The target is a glutaredoxin domain-containing protein from Desulfarculaceae: MARDKAVTIFKTPGCGHCRAAKEFFAARGFRIEEVDVTASMSAKRRMARLAPGARVVPVIAYDDEVEVGWRPDYWRKRLGGK

The starting design is a 72-residue minibinder: SHYEDLFANNPEAFLSTANLAIRHTKSASLRERLIRIREAFEALGEGEDEEAKERLYKAMGEAWDEVEAEEA

Co-folded model of the target and the binder:
Amino acid sequence: MARDKAVTIFKTPGCGHCRAAKEFFAARGFRIEEVDVTASMSAKRRMARLAPGARVVPVIAYDDEVEVGWRPDYWRKRLGGK
Amino acid sequence: SHYEDLFANNPEAFLSTANLAIRHTKSASLRERLIRIREAFEALGEGEDEEAKERLYKAMGEAWDEVEAEEA
């Protein structure tokens, strides 16, 4: 339970970096929740609460941290390598 | 402004954002503003004035944030 591989990716339609993030986490066995922030105001507000002031996607929530933007080198190191 | 990163080369994200904001806002003046932004974007077409597109990306993002704030 404490080691459950789950990640939430806030995205927009057609976002190339969001697709790259999804593929990165999927390759590592994560359960992925994708949240399209243009699909409902509740989705937009959820992202705004987790990452106040964020104006880019993806916003990636994993465990109790949130990273704004796509930074593959950060995640590679954070998750213990490739 | 960083709104260019959300909408550049992504007309689907722009239009989805506009339509969501138009549907959701309770402000008639903000709805009218959003409709004008969407119309201006549609009129520019592909490969048109990039400076005008960038102004529309900024205007859309700001209006979208205003709609979000209505219920905060």

The site combines target loops (T12 to C15, V37 to S40 and A54 to V57) with a helix bearing M41, K44 and R45. The binder meets it with an N-terminal loop and helices 1 and 3. All structures and outcomes here are computer predictions, with nothing measured. Each design is built on and compared with the best so far, called the reference.

## An early loop and helix 2

What does H2N/N9G/E42L do? It is predicted to boost binding and becomes the reference. H2 only grazed target R55, whereas N2 lies against target W70 and shares a backbone hydrogen bond with it. Binder E4 also gains contacts with target C15 and G16. Positions 9 and 42 make no lasting contact before or after, though their contribution cannot be excluded.

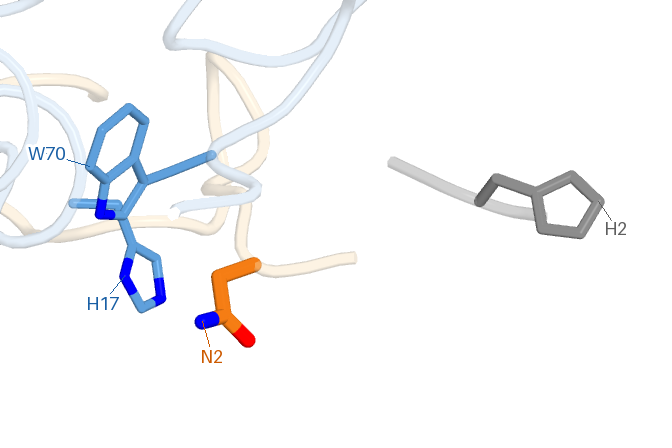
H2N near target H17 and W70, with the old binder overlaid on the new pose; the old side chain is gray, the new one orange and the target blue. Each close-up shows one of several predicted models, with close polar atoms joined by dashes; the text goes by what most predictions agree on, which may be fewer bonds.

## Helices 1 and 3

How does A13S/S16H/E68I fare? Predicted binding falls sharply, and the binder cannot be placed reliably. In the reference, A13 touches target T12, S16 touches target P13 and T38, and E68 forms salt bridges with target K44 and R55. Isoleucine cannot pair with those charges, but any of the mutations could be responsible.

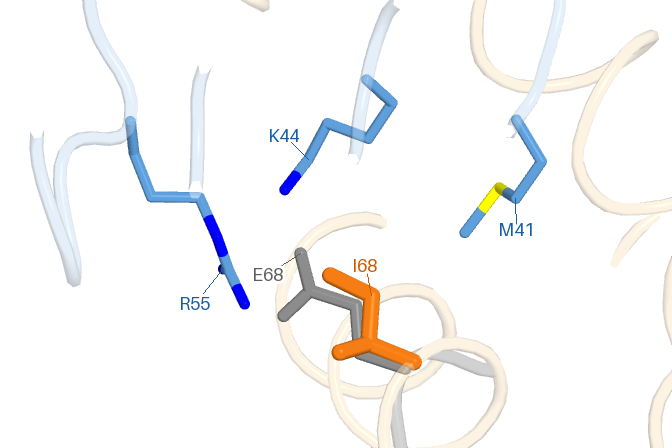
E68I overlaid on the earlier pose, with target M41, K44 and R55.

## Exchanging side-chain shapes

And E4Y/W64M/V67I? This set is predicted to diminish binding greatly. Y4 loses E4's contact with target C15 and its hydrogen bonds to the target backbone at G16 and V57. In helix 3, M64 keeps tryptophan's contact with target M41 but not K44, while I67 newly brushes that methionine.

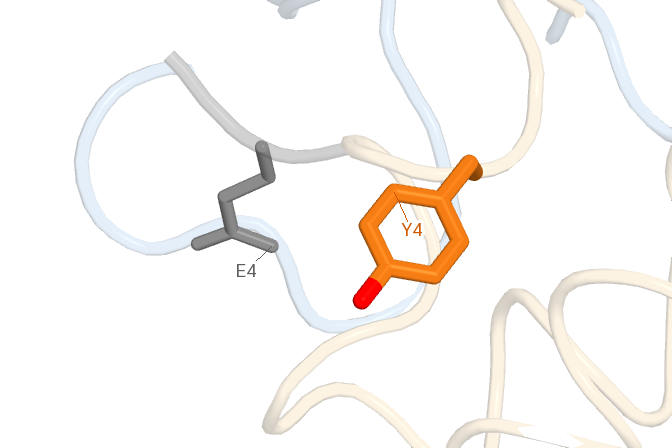
E4Y, with the old binder overlaid on the new pose and no target residue near enough to draw.

## Moving charges

Does E4N/A13D/E71H help? It is predicted to diminish binding substantially. N4 keeps target C15 and V57 but loses the bond to G16, and H71 trades a salt bridge with target R45 for a backbone hydrogen bond. D13 adds a hydrogen bond to target T12, yet binder N10 and E12 lose their hold on target P13 and G14. The larger aspartate may displace its neighbors.

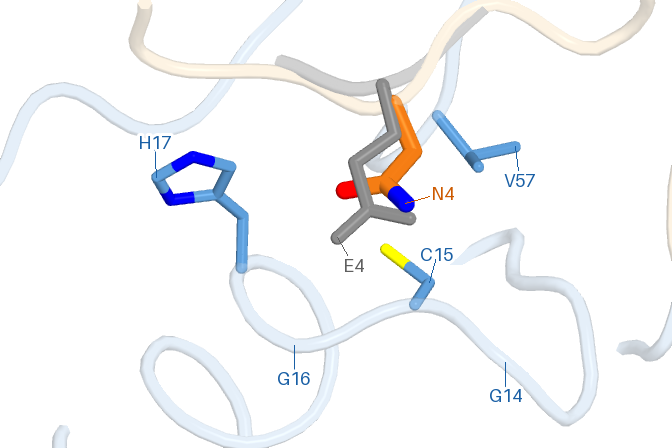
E4N beside target G14 to H17 and V57.

## Methionine at position 6

What about L6M alone, in the N-terminal loop? The model predicts a boost in binding, so the reference now includes it. Leucine touched target M47, R55 and V57, with a backbone bond to R55; methionine rests against T12, R55, V56 and V57. The pose shifts, bringing binder W64 onto target V37 and T38, while N2 and E4 lose contacts gained earlier. A flexible, unbranched hydrophobic chain may let the binder settle better.

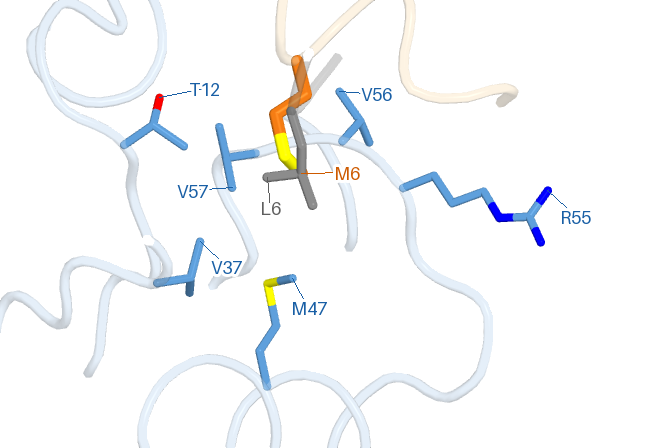
L6M among target T12, V37, M47 and R55 to V57.

## Tyrosine at position 21

Is there room for A21Y in helix 1? Binding is predicted to diminish steeply. Alanine had no lasting contact, and tyrosine reaches target M41 and K44. However, binder W64 leaves target V37 and T38, and M6 leaves target T12, suggesting that the added ring disturbs the existing fit.

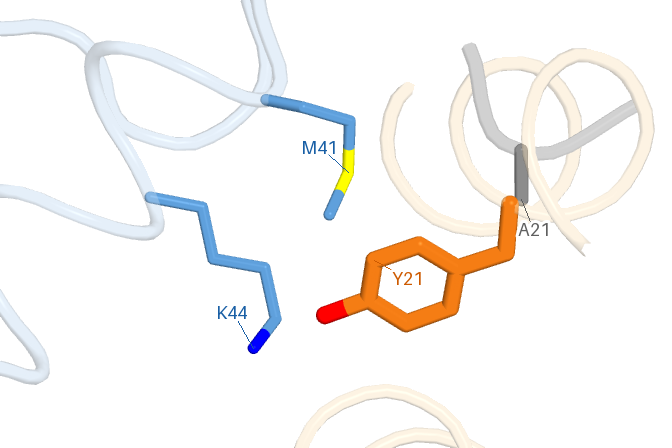
A21Y next to target M41 and K44.

## Serine at position 17

Does T17S, also in helix 1, matter? Removing this methyl group is predicted to diminish binding severely and leaves no dependable pose. T17 only skims target T38, so its contacts don't explain the result.

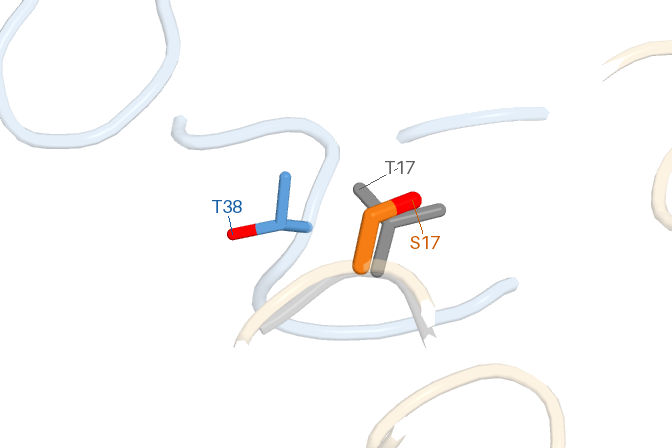
T17S overlaid on the earlier pose, beside target T38.

## Tryptophan at position 5

What happens with D5W in the N-terminal loop? A large drop in binding is predicted. D5 lay against target V56, while W5 lies against R55. Farther away, binder W64 loses target V37 and T38, and binder D65 loses its salt bridge to target K44.

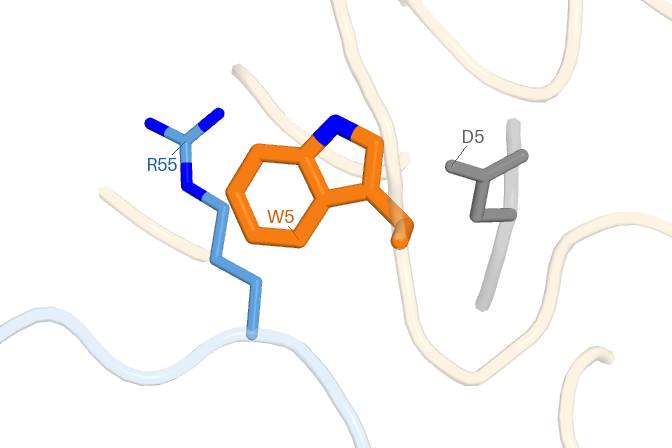
W5 and the D5 it replaces near target R55, with the old binder overlaid on the new pose.

## Helix 1 and the tail

How about L20E/E71F? The pair is predicted to diminish binding heavily, and the pose becomes uncertain. L20 covers target T38 through M41, while E71 has no lasting contact in this reference. Burying a charge in leucine's place is a plausible cause, though it is not tested alone.

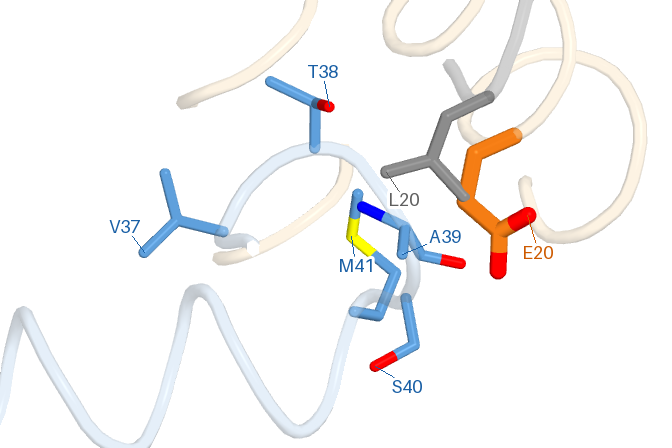
L20E with target V37 to M41.

## Glutamine at position 64

Can helix 3 take W64Q? Predicted binding is greatly diminished. Tryptophan spans target V37, T38, M41 and K44, whereas glutamine keeps only K44, to which it hydrogen-bonds. That bond seems a poor exchange for a broad nonpolar surface.

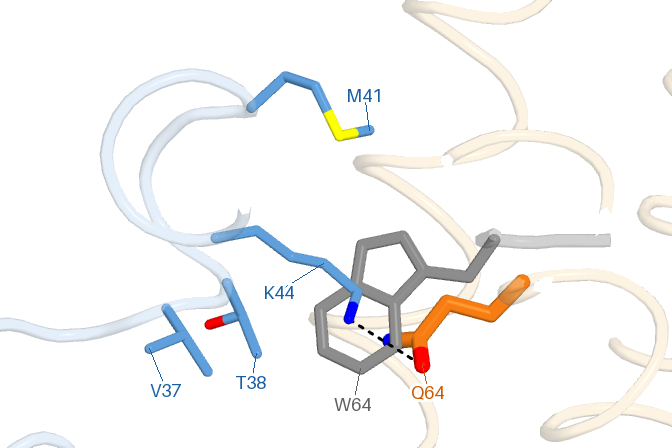
W64Q with target V37, T38, M41 and K44.

## Phenylalanine at position 5

What does a different ring, D5F, do? It too is predicted to diminish binding sharply. F5 retains aspartate's contact with target V56, but binder W64 and D65 suffer the same losses as with D5W. An aromatic ring here appears to unsettle the distant helix 3.

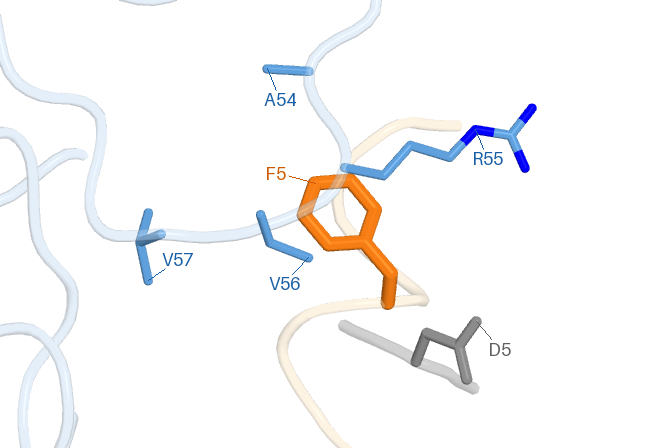
D5F near target A54 to V57, with the old binder overlaid on the new pose.

## Positions 2 and 24

What comes of N2P/H24E? The pair is predicted to boost binding and is carried into the reference. Local contacts hardly change: position 2 still grazes target R55, and position 24 in helix 1 still touches target M41. Elsewhere, binder N10 gains a hydrogen bond to the target G14 backbone and binder V67 a backbone bond to target R45, though M6 leaves target T12. Proline may stiffen the loop, or glutamate may suit the positively charged helix opposite.

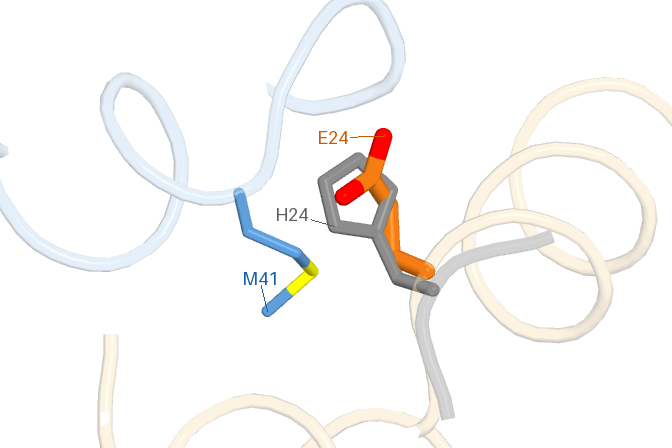
H24E beside target M41.

## Methionine at position 64

How does W64M do on its own? It is predicted to diminish binding. Methionine keeps target M41 and K44 but gives up V37 and T38, and the salt bridge from binder D65 disappears. Together with W64Q, this suggests that the ring's breadth matters as well as its hydrophobicity.

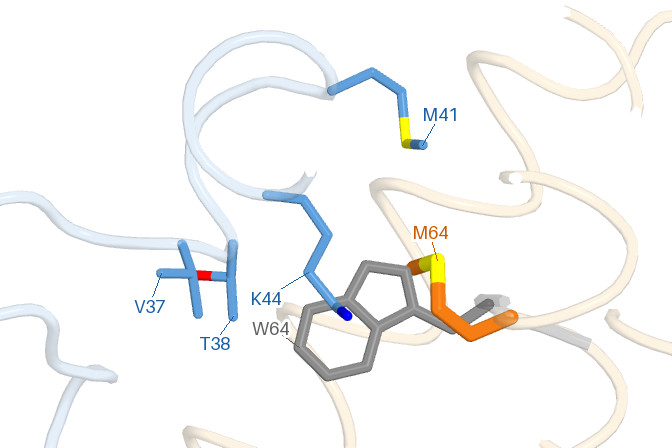
W64M with target V37, T38, M41 and K44.

## Position 17 and the tail

And T17Q/E70D/A72R? The prediction is a steep loss of binding, with no trustworthy placement. In the reference, T17 skims target T38, while the backbone of E70 bonds to target R45 and A72 brushes it. R72 might repel that arginine, although T17S shows that a change at 17 can be enough.

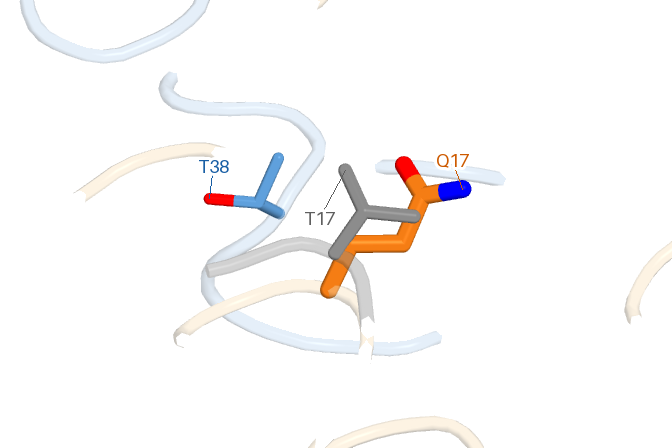
T17Q beside target T38.

## Shorter side chains

What follows from M6V/L20N/E68D? These are predicted to diminish binding considerably. V6 touches target T12 and V56 but loses R55 and V57. N20 hydrogen-bonds to the target T38 backbone and touches A39, giving up S40 and M41. D68 keeps the salt bridge to target K44 and adds one to R45, so lost hydrophobic coverage is the likelier problem.

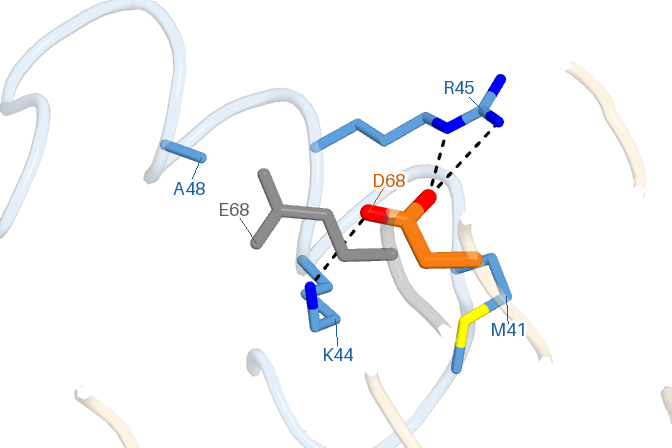
E68D facing target M41, K44, R45 and A48.

## Positions 3, 13 and 16

Does Y3M/A13T/S16K pay off? Binding is predicted to fall a long way. Position 3 moves from target R55 to V56, V68 and G69, while binder D5 and M6 lose target V56. T13 adds a hydrogen bond to the target P13 backbone, but K16 only brushes target P13 and T38, where serine sat against T38. The loop's new contacts apparently fail to replace its old ones.

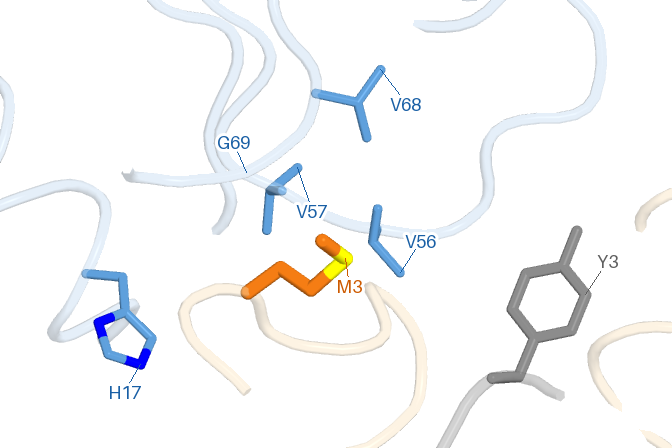
Y3M near target H17, V56, V57, V68 and G69, with the old binder overlaid on the new pose.

## Positions 10 and 16

What about N10S/S16R? The model expects this pair to diminish binding. The shorter S10 loses asparagine's hydrogen bonds to the target backbone at P13 and G14. R16 leaves target T38 for a salt bridge with target D36, while binder E68 loses its own with target K44.

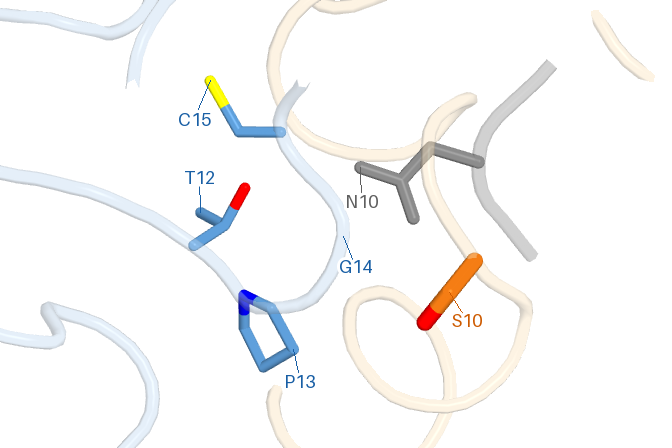
N10S against target T12 to C15.

## Isoleucine at position 10

How does the loop take N10I? A large decline in binding is predicted. Isoleucine still touches target G14, but its side chain cannot hydrogen-bond, and the bonds to target P13 and G14 vanish. This exposed backbone seems to need a polar partner.

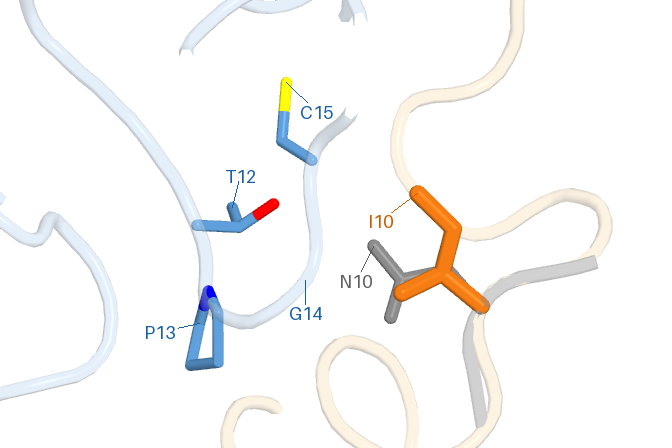
N10I against target T12 to C15.

## Removing acidic residues

What is the effect of D5N/E68W/E70R? It is predicted to diminish binding greatly. W68 extends to target A48 but forfeits the salt bridge with target K44, R70 loses contact with target R45, and N5 retains only a light touch on target V56. Removing acids and adding an arginine probably suits this basic surface poorly.

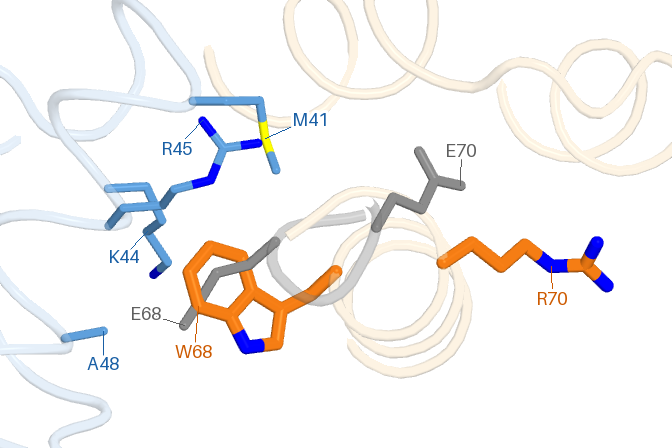
E68W and E70R with target M41, K44, R45 and A48.

## What the target wants

The best design carries H2P/L6M/N9G/H24E/E42L relative to the start, with a confidently modelled interface and much stronger predicted binding: SPYEDMFAGNPEAFLSTANLAIRETKSASLRERLIRIREAFLALGEGEDEEAKERLYKAMGEAWDEVEAEEA

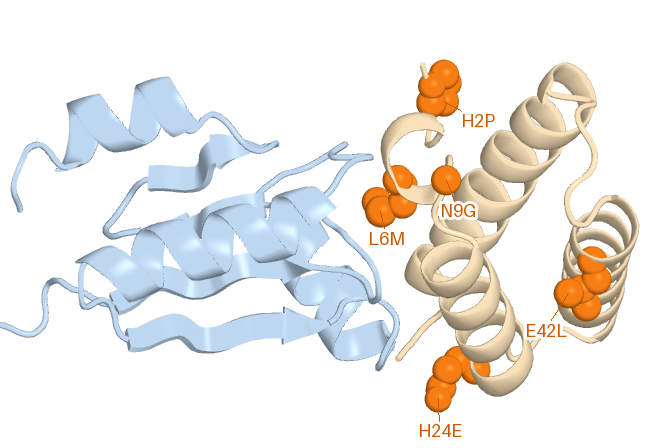
The final complex, with the target pale blue, the binder pale orange and side chains that differ from the start as orange spheres.

The predictions favor a flexible hydrophobic methionine at binder position 6 against target R55 to V57, a broad tryptophan at 64 across target V37, T38, M41 and K44, and an asparagine at 10 to bond with the target backbone at P13 and G14. They also favor keeping D5, T17 and A21.

Less certainly, since the evidence comes from combined mutations, they favor Y3 against target R55, small residues at 13 and 16, and leucine at 20 over target M41. Acidic residues at 65 and 68 complement target K44, while the binder's nearby backbone bonds to target R45.

They disfavor aromatic rings at 5 and 21, smaller side chains at 64, and gaining a hydrogen bond or salt bridge at the expense of an established fit.